# Two helices on a response regulator: reading a designed interface

Target, a response regulatory domain-containing protein from Candidatus Nealsonbacteria: MLKILVIDDDMDVCEIMKICLRDLGHEVVTFNNGPEGIQKCDESYDLVITDRRMPGMLGEEVIHKIKRLFPNIRAVLMTGDLNEAVRPTIIAAGAEEIWPKPLDLDRVKQFLENFYKGGEKENGKDKSY

Binder, the 89-residue starting minibinder: PVPEFRRKAQELRDELRRLQATAGPTDPDVAAAAIRKTITRMWNTIKEMLSANRRSDDPDEQAQIMAVVYAVLDDNNAAMRLLKAVEAR

Predicted structure:
């Protein structure tokens, strides 16, 4: 079970994310603007998922501020506007992935299923440190 | 509004079935464009249903709307899988 912060000014996106992520067994808290999401964020969150274009604050700024306050929170950005010129800025802010809208909910599910797996192989090899 | 949402959801499912049947013989770019259009329609229909759910005062109506939302979400996932298969060609 993860605790997930979702920030999107589109209330329908927030509701869809709540439906899908809670059905997978995760705790989900949503906000409709960057400043409130940052203010309410704390060390208990595992993941922030934020829209890029929101009134008053871009998603990469949200990620940058959250990562500065809480470096262990992982971050993903959602966008309906794929602009390759801004991709380096988004990655530099701390986003691990950029999810195009409309969201691929299977990709979201797979990302969450693999949240802690890092380095594991599927072909029957034992896990090792 | 539930009968109308069920009818629209069935139309979207029927469209998905047609796309699944024709994607192989169709030019990948043409197939991908048609699938993307259907995904957008599914997403807009889900938004319409969520808006109606928020306006409803009837828990039975709300439950019936949400059942249709889940059905269209499942179909949207299938449409997205089809899109990825077509784009990999």
């Amino acid at each position: 079970m993860l605790k997930i912060l979702v920030i999107d000014d589109d209330m329908d996106v927030c509701e869809i994310m709540k439906i899908c992520l809670r059905d997978l067994g995760h705790e989900v808290v949503t906000f409709n603007n960057g400043p409130e999401g940052i203010q309410k964020c704390d060390e208990s969150y595992d993941l922030v998922i934020t829209d890029r274009r929101m009134p008053g604050m871009l998603g990469e700024e949200v990620i940058h501020k959250i990562k500065r306050l809480f470096p262990n929170i992982r971050a993903v950005l959602m966008t309906g506007d794929l602009n390759e010129a801004v991709r380096p800025t988004i990655i530099a802010a701390g986003a691990e992935e950029i999810w195009p809208k409309p969201l691929d909910l299977d990709r979201v599910k797979q990302f969450l299923e693999n949240f802690y797996k890092g380095g594991e192989k599927e072909n029957g090899k034992d896990k090792s440190y | 509004p539930v009968p109308e949402f069920r009818r629209k959801a069935q139309e979207l499912r029927d469209e998905l079935r047609r796309l699944q049947a024709t994607a192989g013989p169709t030019d990948p770019d043409v197939a991908a464009a048609a699938i993307r259009k259907t995904i957008t329609r599914m997403w807009n229909t889900i938004k319409e249903m969520l808006s109606a759910n928020r306006r409803s005062d009837d828990p039975d109506e709300q439950a019936q709307i949400m059942a249709v939302v889940y059905a269209v979400l499942d179909d949207n996932n299938a449409a997205m899988r089809l899109l990825k298969a077509v784009e990999a060609r």

Where do these two chains meet? Response regulators are bacterial signalling proteins, typically switched by phosphorylation of an aspartate. The site here has an acidic, partly greasy helix, with Met11, Asp12, Glu15, Ile16, Ile19 and Cys20, beside Asp10. Next to it runs a loop from Lys101 to Asp104, leading into a helix that begins with Leu105 and Asp106.

The binder covers this with two helices. On helix 2, Ile39, Trp43, Ile46 and Leu50 supply greasy surface, while Lys47 and Arg54 pair with target acids. On helix 3, Leu73 lies against Cys20, and Met80, Arg81 and Lys84 lie near the target's Asp104 and Asp106.

All structures and outcomes here are computed, and none come from measurements. Each design makes one replacement in the working design, which changes only when a design scores above it.

## Helix 3, from Cys20 to Leu105

Problem: Leucine 73 to asparagine. The binder's Leu73 sits on helix 3 with its side chain against the target's Cys20. What happens when a polar side chain takes its place?

Solution: The design scores far below the working design, which stays unchanged. The model finds no placement of the complex it can trust, so there are no new contacts to read. A likely reason is that asparagine's polar group is a poor substitute for a greasy side chain here.

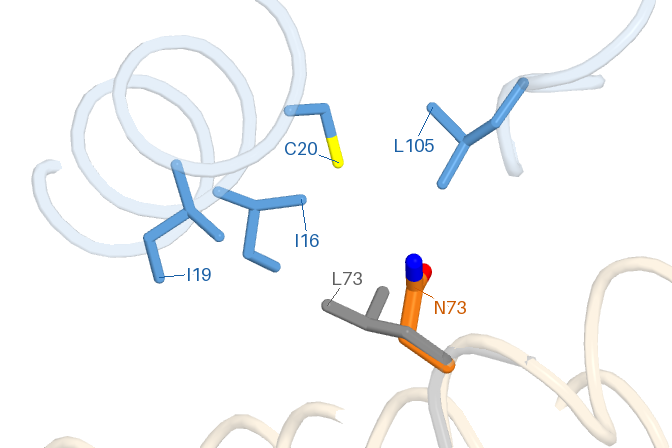
Leucine 73 to asparagine, laid onto the earlier design's pose, with the old side chain gray, the new one orange, and the target's Ile16, Ile19, Cys20 and Leu105 blue. In every panel, a dashed line is a polar contact in that particular model; the text counts only contacts that most of the models share.

Problem: Asparagine 77 to proline. Asn77, also on helix 3, makes only marginal contact with the target's Leu105 and Asp106. Can proline do more, given that it often strains the middle of a helix?

Solution: It scores above the working design and is carried forward. Pro77 now rests against Asp106. Next door, the binder's Asn76 gains side-chain hydrogen bonds to the backbone of Leu103 and Leu105, and lies against Leu105. These added contacts probably account for the gain, though the model does not show why Asn76 shifts.

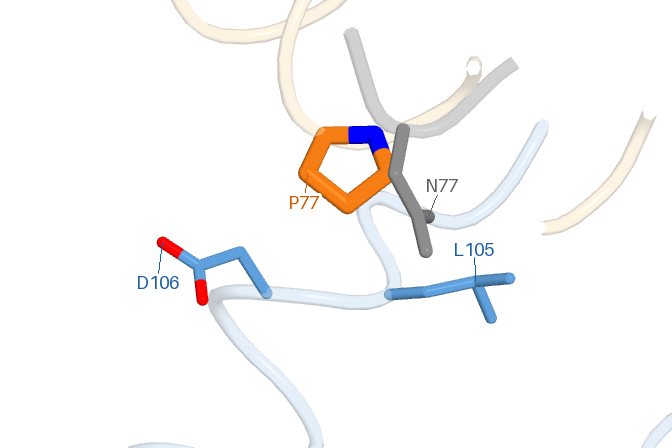
Asparagine 77 to proline, with the target's Leu105 and Asp106.

Problem: Leucine 73 to methionine. In the new working design, Leu73 touches both Cys20 and Leu105 of the target. Does a longer, flexible, still greasy side chain serve as well?

Solution: The two score level, and leucine stays. Met73 keeps Leu105 but trades Cys20 for Ile19. Methionine is also nonpolar, which may be why this exchange costs nothing visible when asparagine's did.

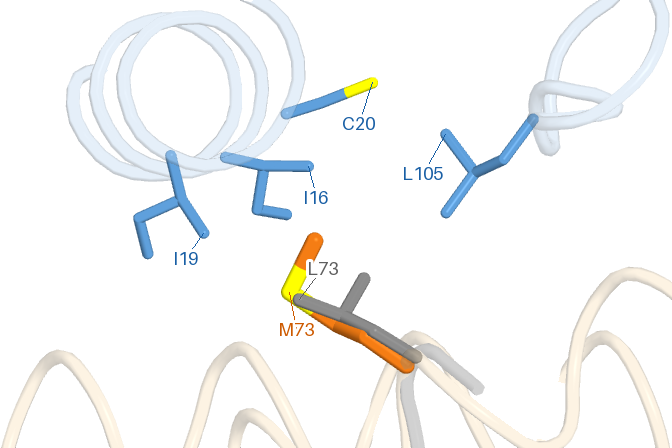
Leucine 73 to methionine, with the target's Ile16, Ile19, Cys20 and Leu105.

Problem: Asparagine 76 to glutamine. Asn76 bonds through its side chain to the backbone of Leu103 and Leu105, and covers part of Leu105. What does the same polar group do on a longer arm?

Solution: There is no real difference in score, so asparagine remains. Gln76 keeps the hydrogen bond to the backbone of Leu103 but loses both contacts with Leu105. The contacts alone would suggest a loss, and they do not explain the tie.

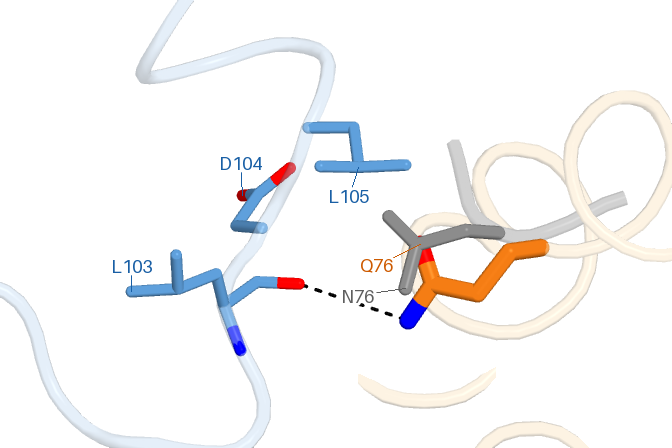
Asparagine 76 to glutamine, with the target's Leu103, Asp104 and Leu105.

Problem: Methionine 80 to glutamine. Met80 lies against the target's Asp104. Would a polar side chain of similar length suit an acidic neighbour better?

Solution: It scores about the same as the working design, which keeps its methionine. Gln80 touches Asp104 much as before and adds no hydrogen bond. The similar size of the two side chains probably explains the similar contact.

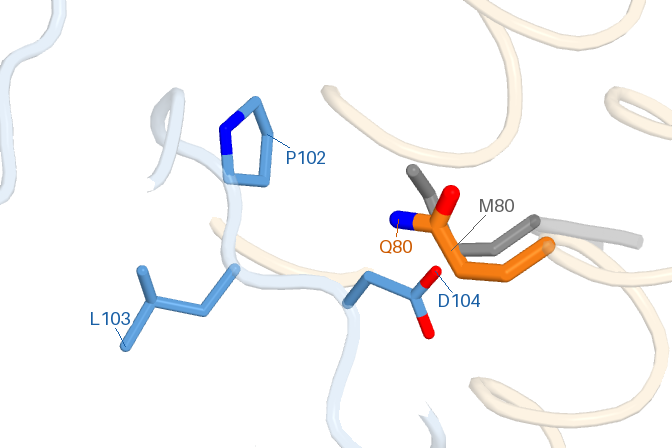
Methionine 80 to glutamine, with the target's Pro102, Leu103 and Asp104.

## Helix 2 on the acidic helix, and the charged end of helix 3

Problem: Leucine 50 to arginine. On helix 2, Leu50 rests on the target's Glu15 and Ile16. One neighbour is acidic and one greasy: which matters more to a positive charge?

Solution: This design scores far below the working design and is dropped. No dependable pose emerges, so any pairing with Glu15 cannot be confirmed. The likely trouble is a large charged group where a greasy side chain had covered Ile16.

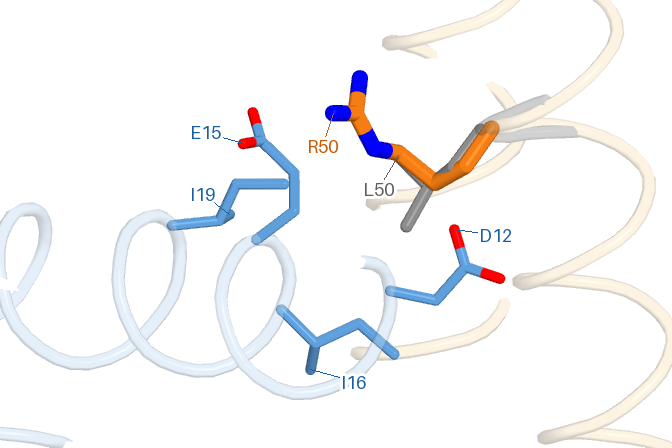
Leucine 50 to arginine, laid onto the earlier design's pose, with the target's Asp12, Glu15, Ile16 and Ile19.

Problem: Lysine 47 to glutamate. Lys47 forms a salt bridge with the target's Asp10 and lies along Asp12. What if its charge is reversed?

Solution: The score falls far below that of the working design, and lysine stays. Glu47 still lies against Asp12, but its negative charge now sits close to both Asp10 and Asp12. Repulsion between like charges is the probable reason.

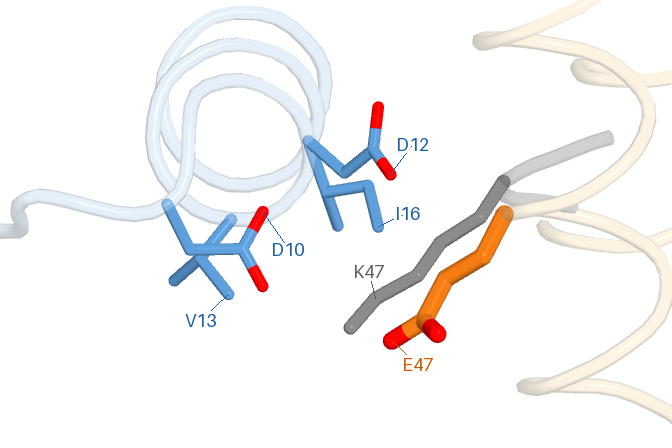
Lysine 47 to glutamate, with the target's Asp10, Asp12, Val13 and Ile16.

Problem: Arginine 81 to lysine. On helix 3 of the working design, Arg81 comes only marginally near the target's Asp106. Does it matter which positive side chain stands there?

Solution: Apparently little, since the design scores level and arginine is kept. Lys81 holds no lasting contact with the target, while the binder's Trp43 picks up contact with Leu105. Losing so slight a contact would be expected to cost little.

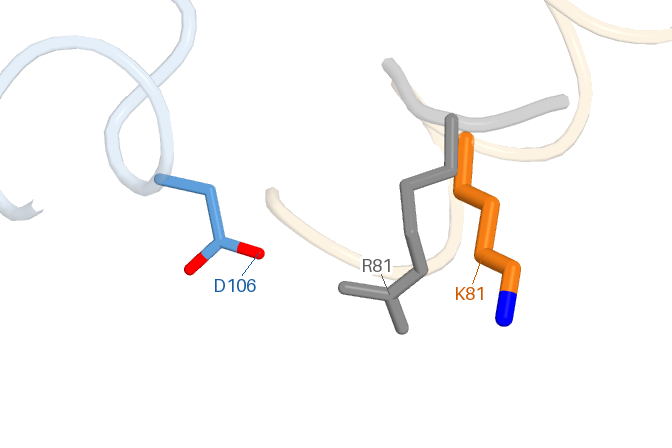
Arginine 81 to lysine, with the target's Asp106.

Problem: Threonine 40 to valine. Thr40, on helix 2, just grazes the target's Pro102. Does a fully greasy side chain of similar size make better use of that neighbour?

Solution: It scores no differently, and threonine stays. Val40 does settle against Pro102, as its nonpolar character would suggest, but the added contact brings no predicted gain.

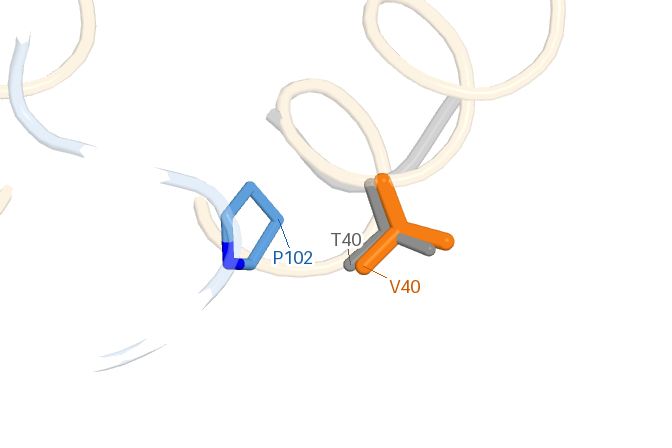
Threonine 40 to valine, with the target's Pro102.

Problem: Arginine 54 to lysine. Arg54 does two jobs on helix 2: it lies against the target's Met11 and forms a salt bridge with Asp12. Can lysine, with the same charge, do both?

Solution: This one scores below the working design, so arginine stays. Lys54 keeps the salt bridge with Asp12 but loses Met11. The smaller side chain probably covers less of the target, so matching the charge is not enough.

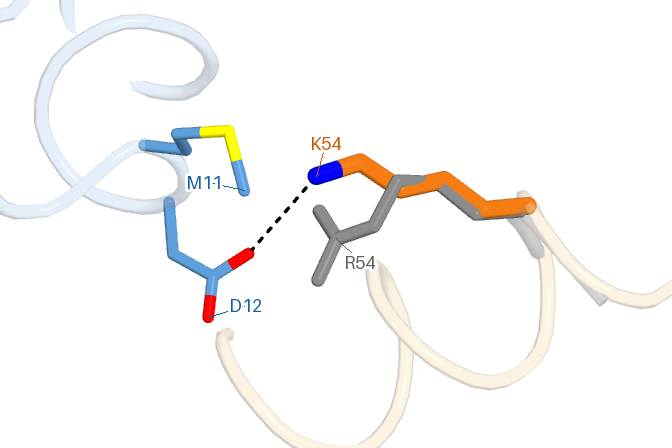
Arginine 54 to lysine, with the target's Met11 and Asp12.

Problem: Lysine 84 to arginine. Near the end of helix 3, Lys84 forms a salt bridge with the target's Asp104. Is the bulkier positive group any better?

Solution: Neither better nor worse: the design scores level, and lysine remains. Arg84 makes the same salt bridge with Asp104. The preserved charge is the simplest explanation.

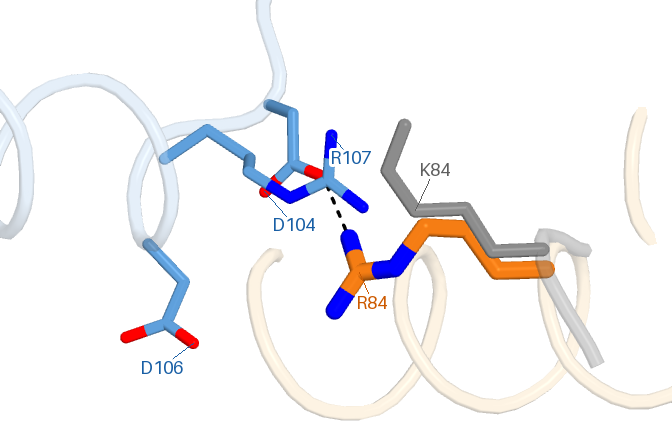
Lysine 84 to arginine, with the target's Asp104, Asp106 and Arg107.

Problem: Isoleucine 39 to valine. Ile39, on helix 2, covers part of the target's Pro102. Can that contact survive a slightly smaller side chain?

Solution: It can, and the score is about the same, leaving isoleucine in place. Val39 still lies against Pro102, presumably because it remains greasy and is only a little smaller.

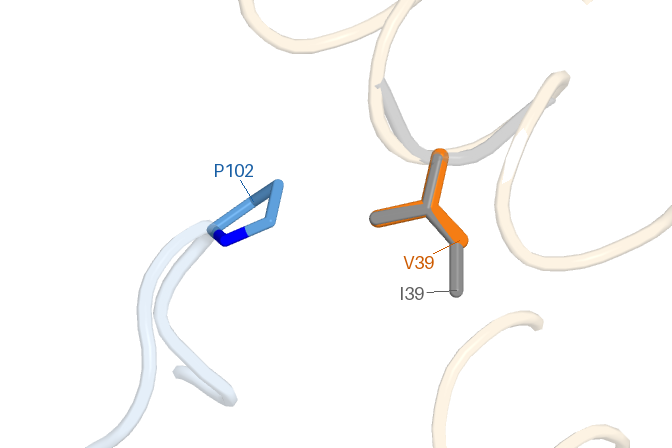
Isoleucine 39 to valine, with the target's Pro102.

Problem: Lysine 47 to tyrosine. Lys47 still bridges to Asp10 and lies along Asp12. Could a large aromatic side chain make up for the missing charge?

Solution: It scores far below the working design, and lysine is retained. Tyr47 keeps contact with Asp12 but has no salt bridge with Asp10. Elsewhere Trp43 gains Leu105, while the binder's Met66 loses Ile19. Losing the positive charge beside two acids is the likeliest cause, in keeping with the glutamate design.

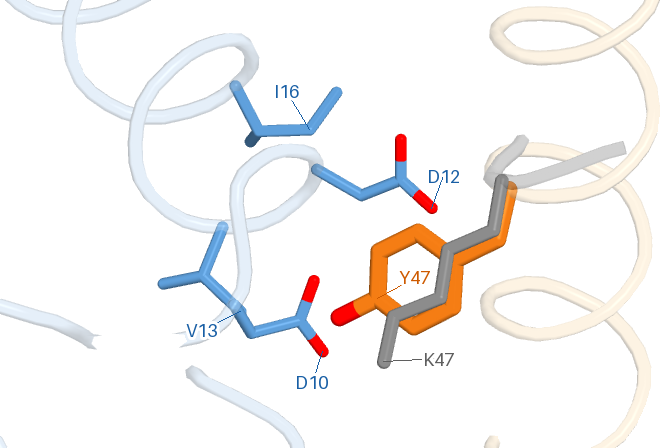
Lysine 47 to tyrosine, with the target's Asp10, Asp12, Val13 and Ile16.

Problem: Isoleucine 46 to methionine. Ile46 sits against the target's Ile16. Does the shape of the greasy side chain matter here?

Solution: Not visibly, because the design scores level and isoleucine stays. Met46 keeps Ile16 covered, as another nonpolar side chain plausibly would. Yet Asn76, over on helix 3, loses both its hydrogen bonds to the target's backbone, and the contacts do not say why that goes unpunished.

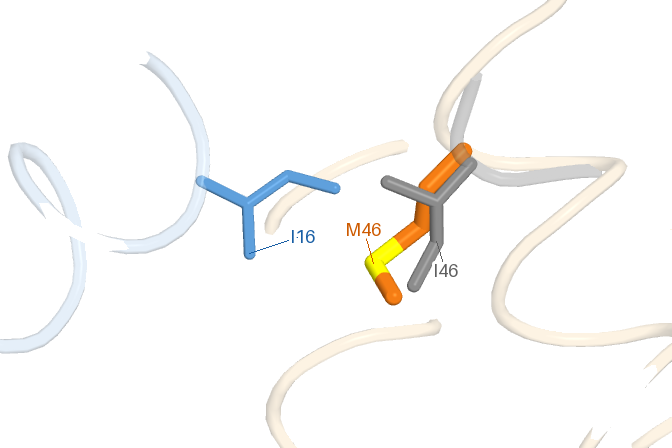
Isoleucine 46 to methionine, with the target's Ile16.

## Helix 3 over the loop at Leu103 and Asp104

Problem: Methionine 80 to leucine. Met80 is still in place against Asp104. What does a shorter, branched greasy side chain do there?

Solution: The design scores below the working design, so methionine stays. Leu80 is still seen against Asp104, and the listed contacts do not explain the drop. Leucine's shorter reach may play a part.

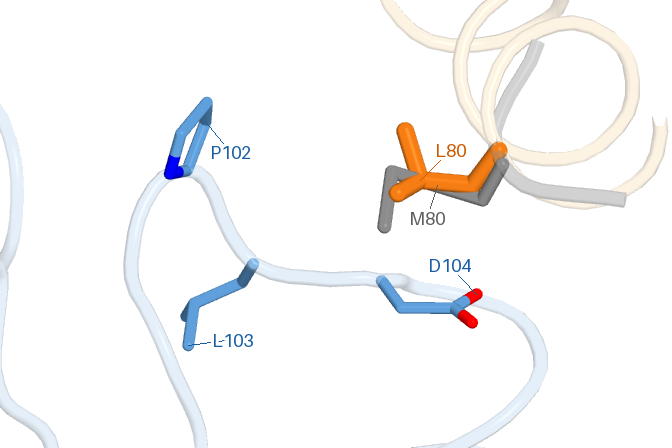
Methionine 80 to leucine, with the target's Pro102, Leu103 and Asp104.

Problem: Methionine 80 to tryptophan. The same Met80, touching only Asp104, gives way to the largest aromatic side chain. Is there room, and anything to reach?

Solution: It scores above the working design and becomes part of it. Trp80 lies against both Leu103 and Asp104, and its side chain hydrogen-bonds to the backbone of Leu103. The binder's Leu73 also gains contact with Ile19. The broad aromatic surface probably helps by covering more of the loop.

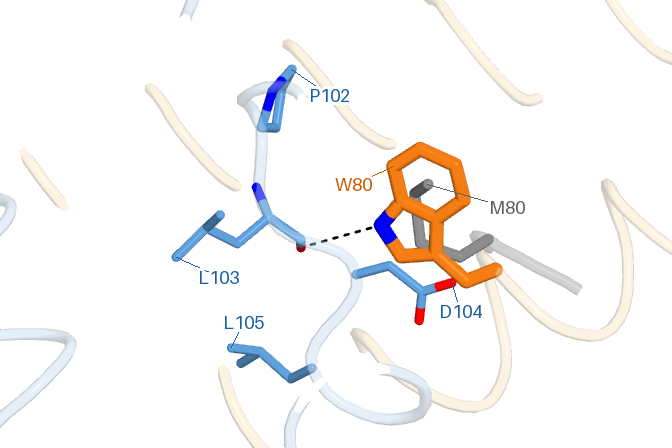
Methionine 80 to tryptophan, with the target's Pro102, Leu103, Asp104 and Leu105.

Problem: Lysine 84 to arginine, now beside Trp80. Lys84 still bridges to Asp104. Does the same replacement behave the same way in new surroundings?

Solution: This time it scores below the working design, and lysine stays. Arg84 forms salt bridges with both Asp104 and Asp106, yet Asn76 loses its hydrogen bond to the backbone of Leu103. That loss may offset the extra bridge, but the contacts do not settle it.

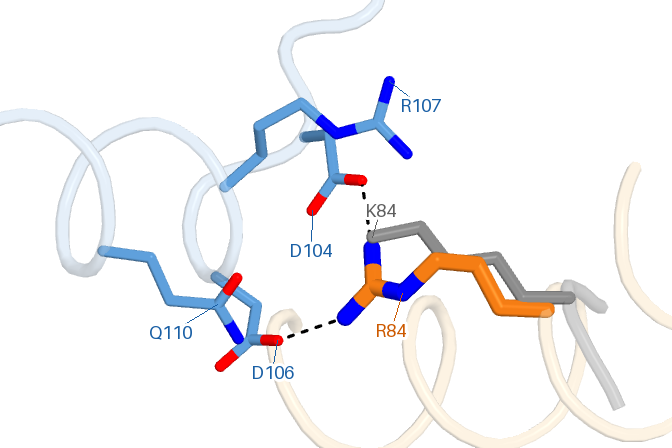
Lysine 84 to arginine in the design with Trp80, with the target's Asp104, Asp106, Arg107 and Gln110.

Problem: Asparagine 76 to tyrosine. Asn76 bonds to the backbone of Leu103 and Leu105, and touches the Leu105 side chain. Can an aromatic side chain with a polar tip do more?

Solution: It scores above the working design and is carried forward. Tyr76 keeps the hydrogen bond to the backbone of Leu103, gives up the one to Leu105, and lies against both leucines. The backbone of Ser51 gains a hydrogen bond to Asp12, while Leu73 loses Cys20. Greater greasy coverage is the likely benefit.

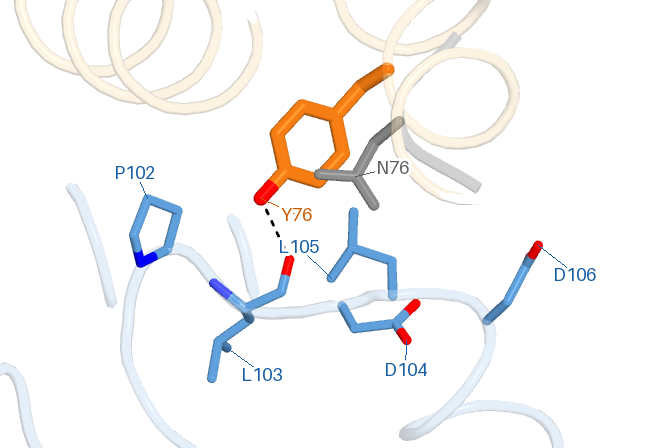
Asparagine 76 to tyrosine, with the target's Leu103, Asp104, Leu105 and Asp106.

## The whole interface

The best design overall is this last working design, which carries proline 77, tryptophan 80 and tyrosine 76, and is predicted to score far above the start: PVPEFRRKAQELRDELRRLQATAGPTDPDVAAAAIRKTITRMWNTIKEMLSANRRSDDPDEQAQIMAVVYAVLDDYPAAWRLLKAVEAR

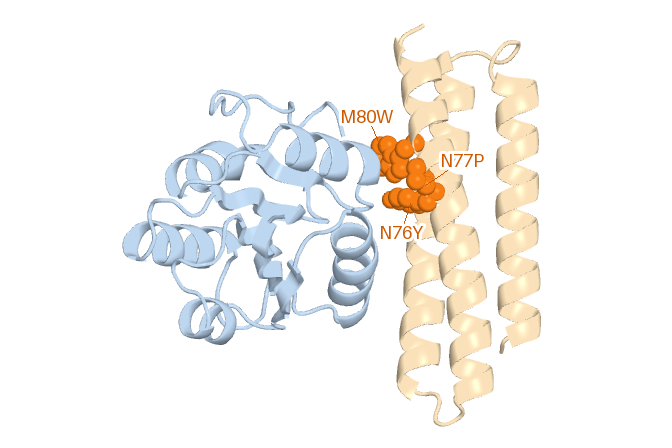
The whole final complex, with the target pale blue, the binder pale orange, and the side chains that differ from the start shown as orange spheres.

What does this target want from a binder? On helix 2, the predictions favor a positive charge at position 47, beside Asp10 and Asp12: both a negative and an uncharged aromatic replacement score far below. Position 54 favors arginine, which pairs with Asp12 and also covers Met11. Position 50 should stay greasy over Ile16, and arginine there is best avoided. Positions 39 and 46 also carry greasy contacts, but tolerate the similar side chains tried.

On helix 3, large aromatic side chains at 76 and 80 are favored over the loop at Leu103, each also bonding to its backbone. Leucine at 80 is disfavored, while glutamine at either position changes little. Proline at 77 helps here, but that is no general licence to put proline in helices. Position 73 accepts leucine or methionine and not asparagine, although those tests predate the aromatic replacements, and Leu73 shows no steady contact in the final model. At 84, lysine is the safer choice, since arginine scores level in one setting and below in another.

The broader lesson is to match charge where the target is acidic, keep greasy side chains over Ile16, and spread aromatic surface over the loop. A new contact alone does not promise a better predicted score.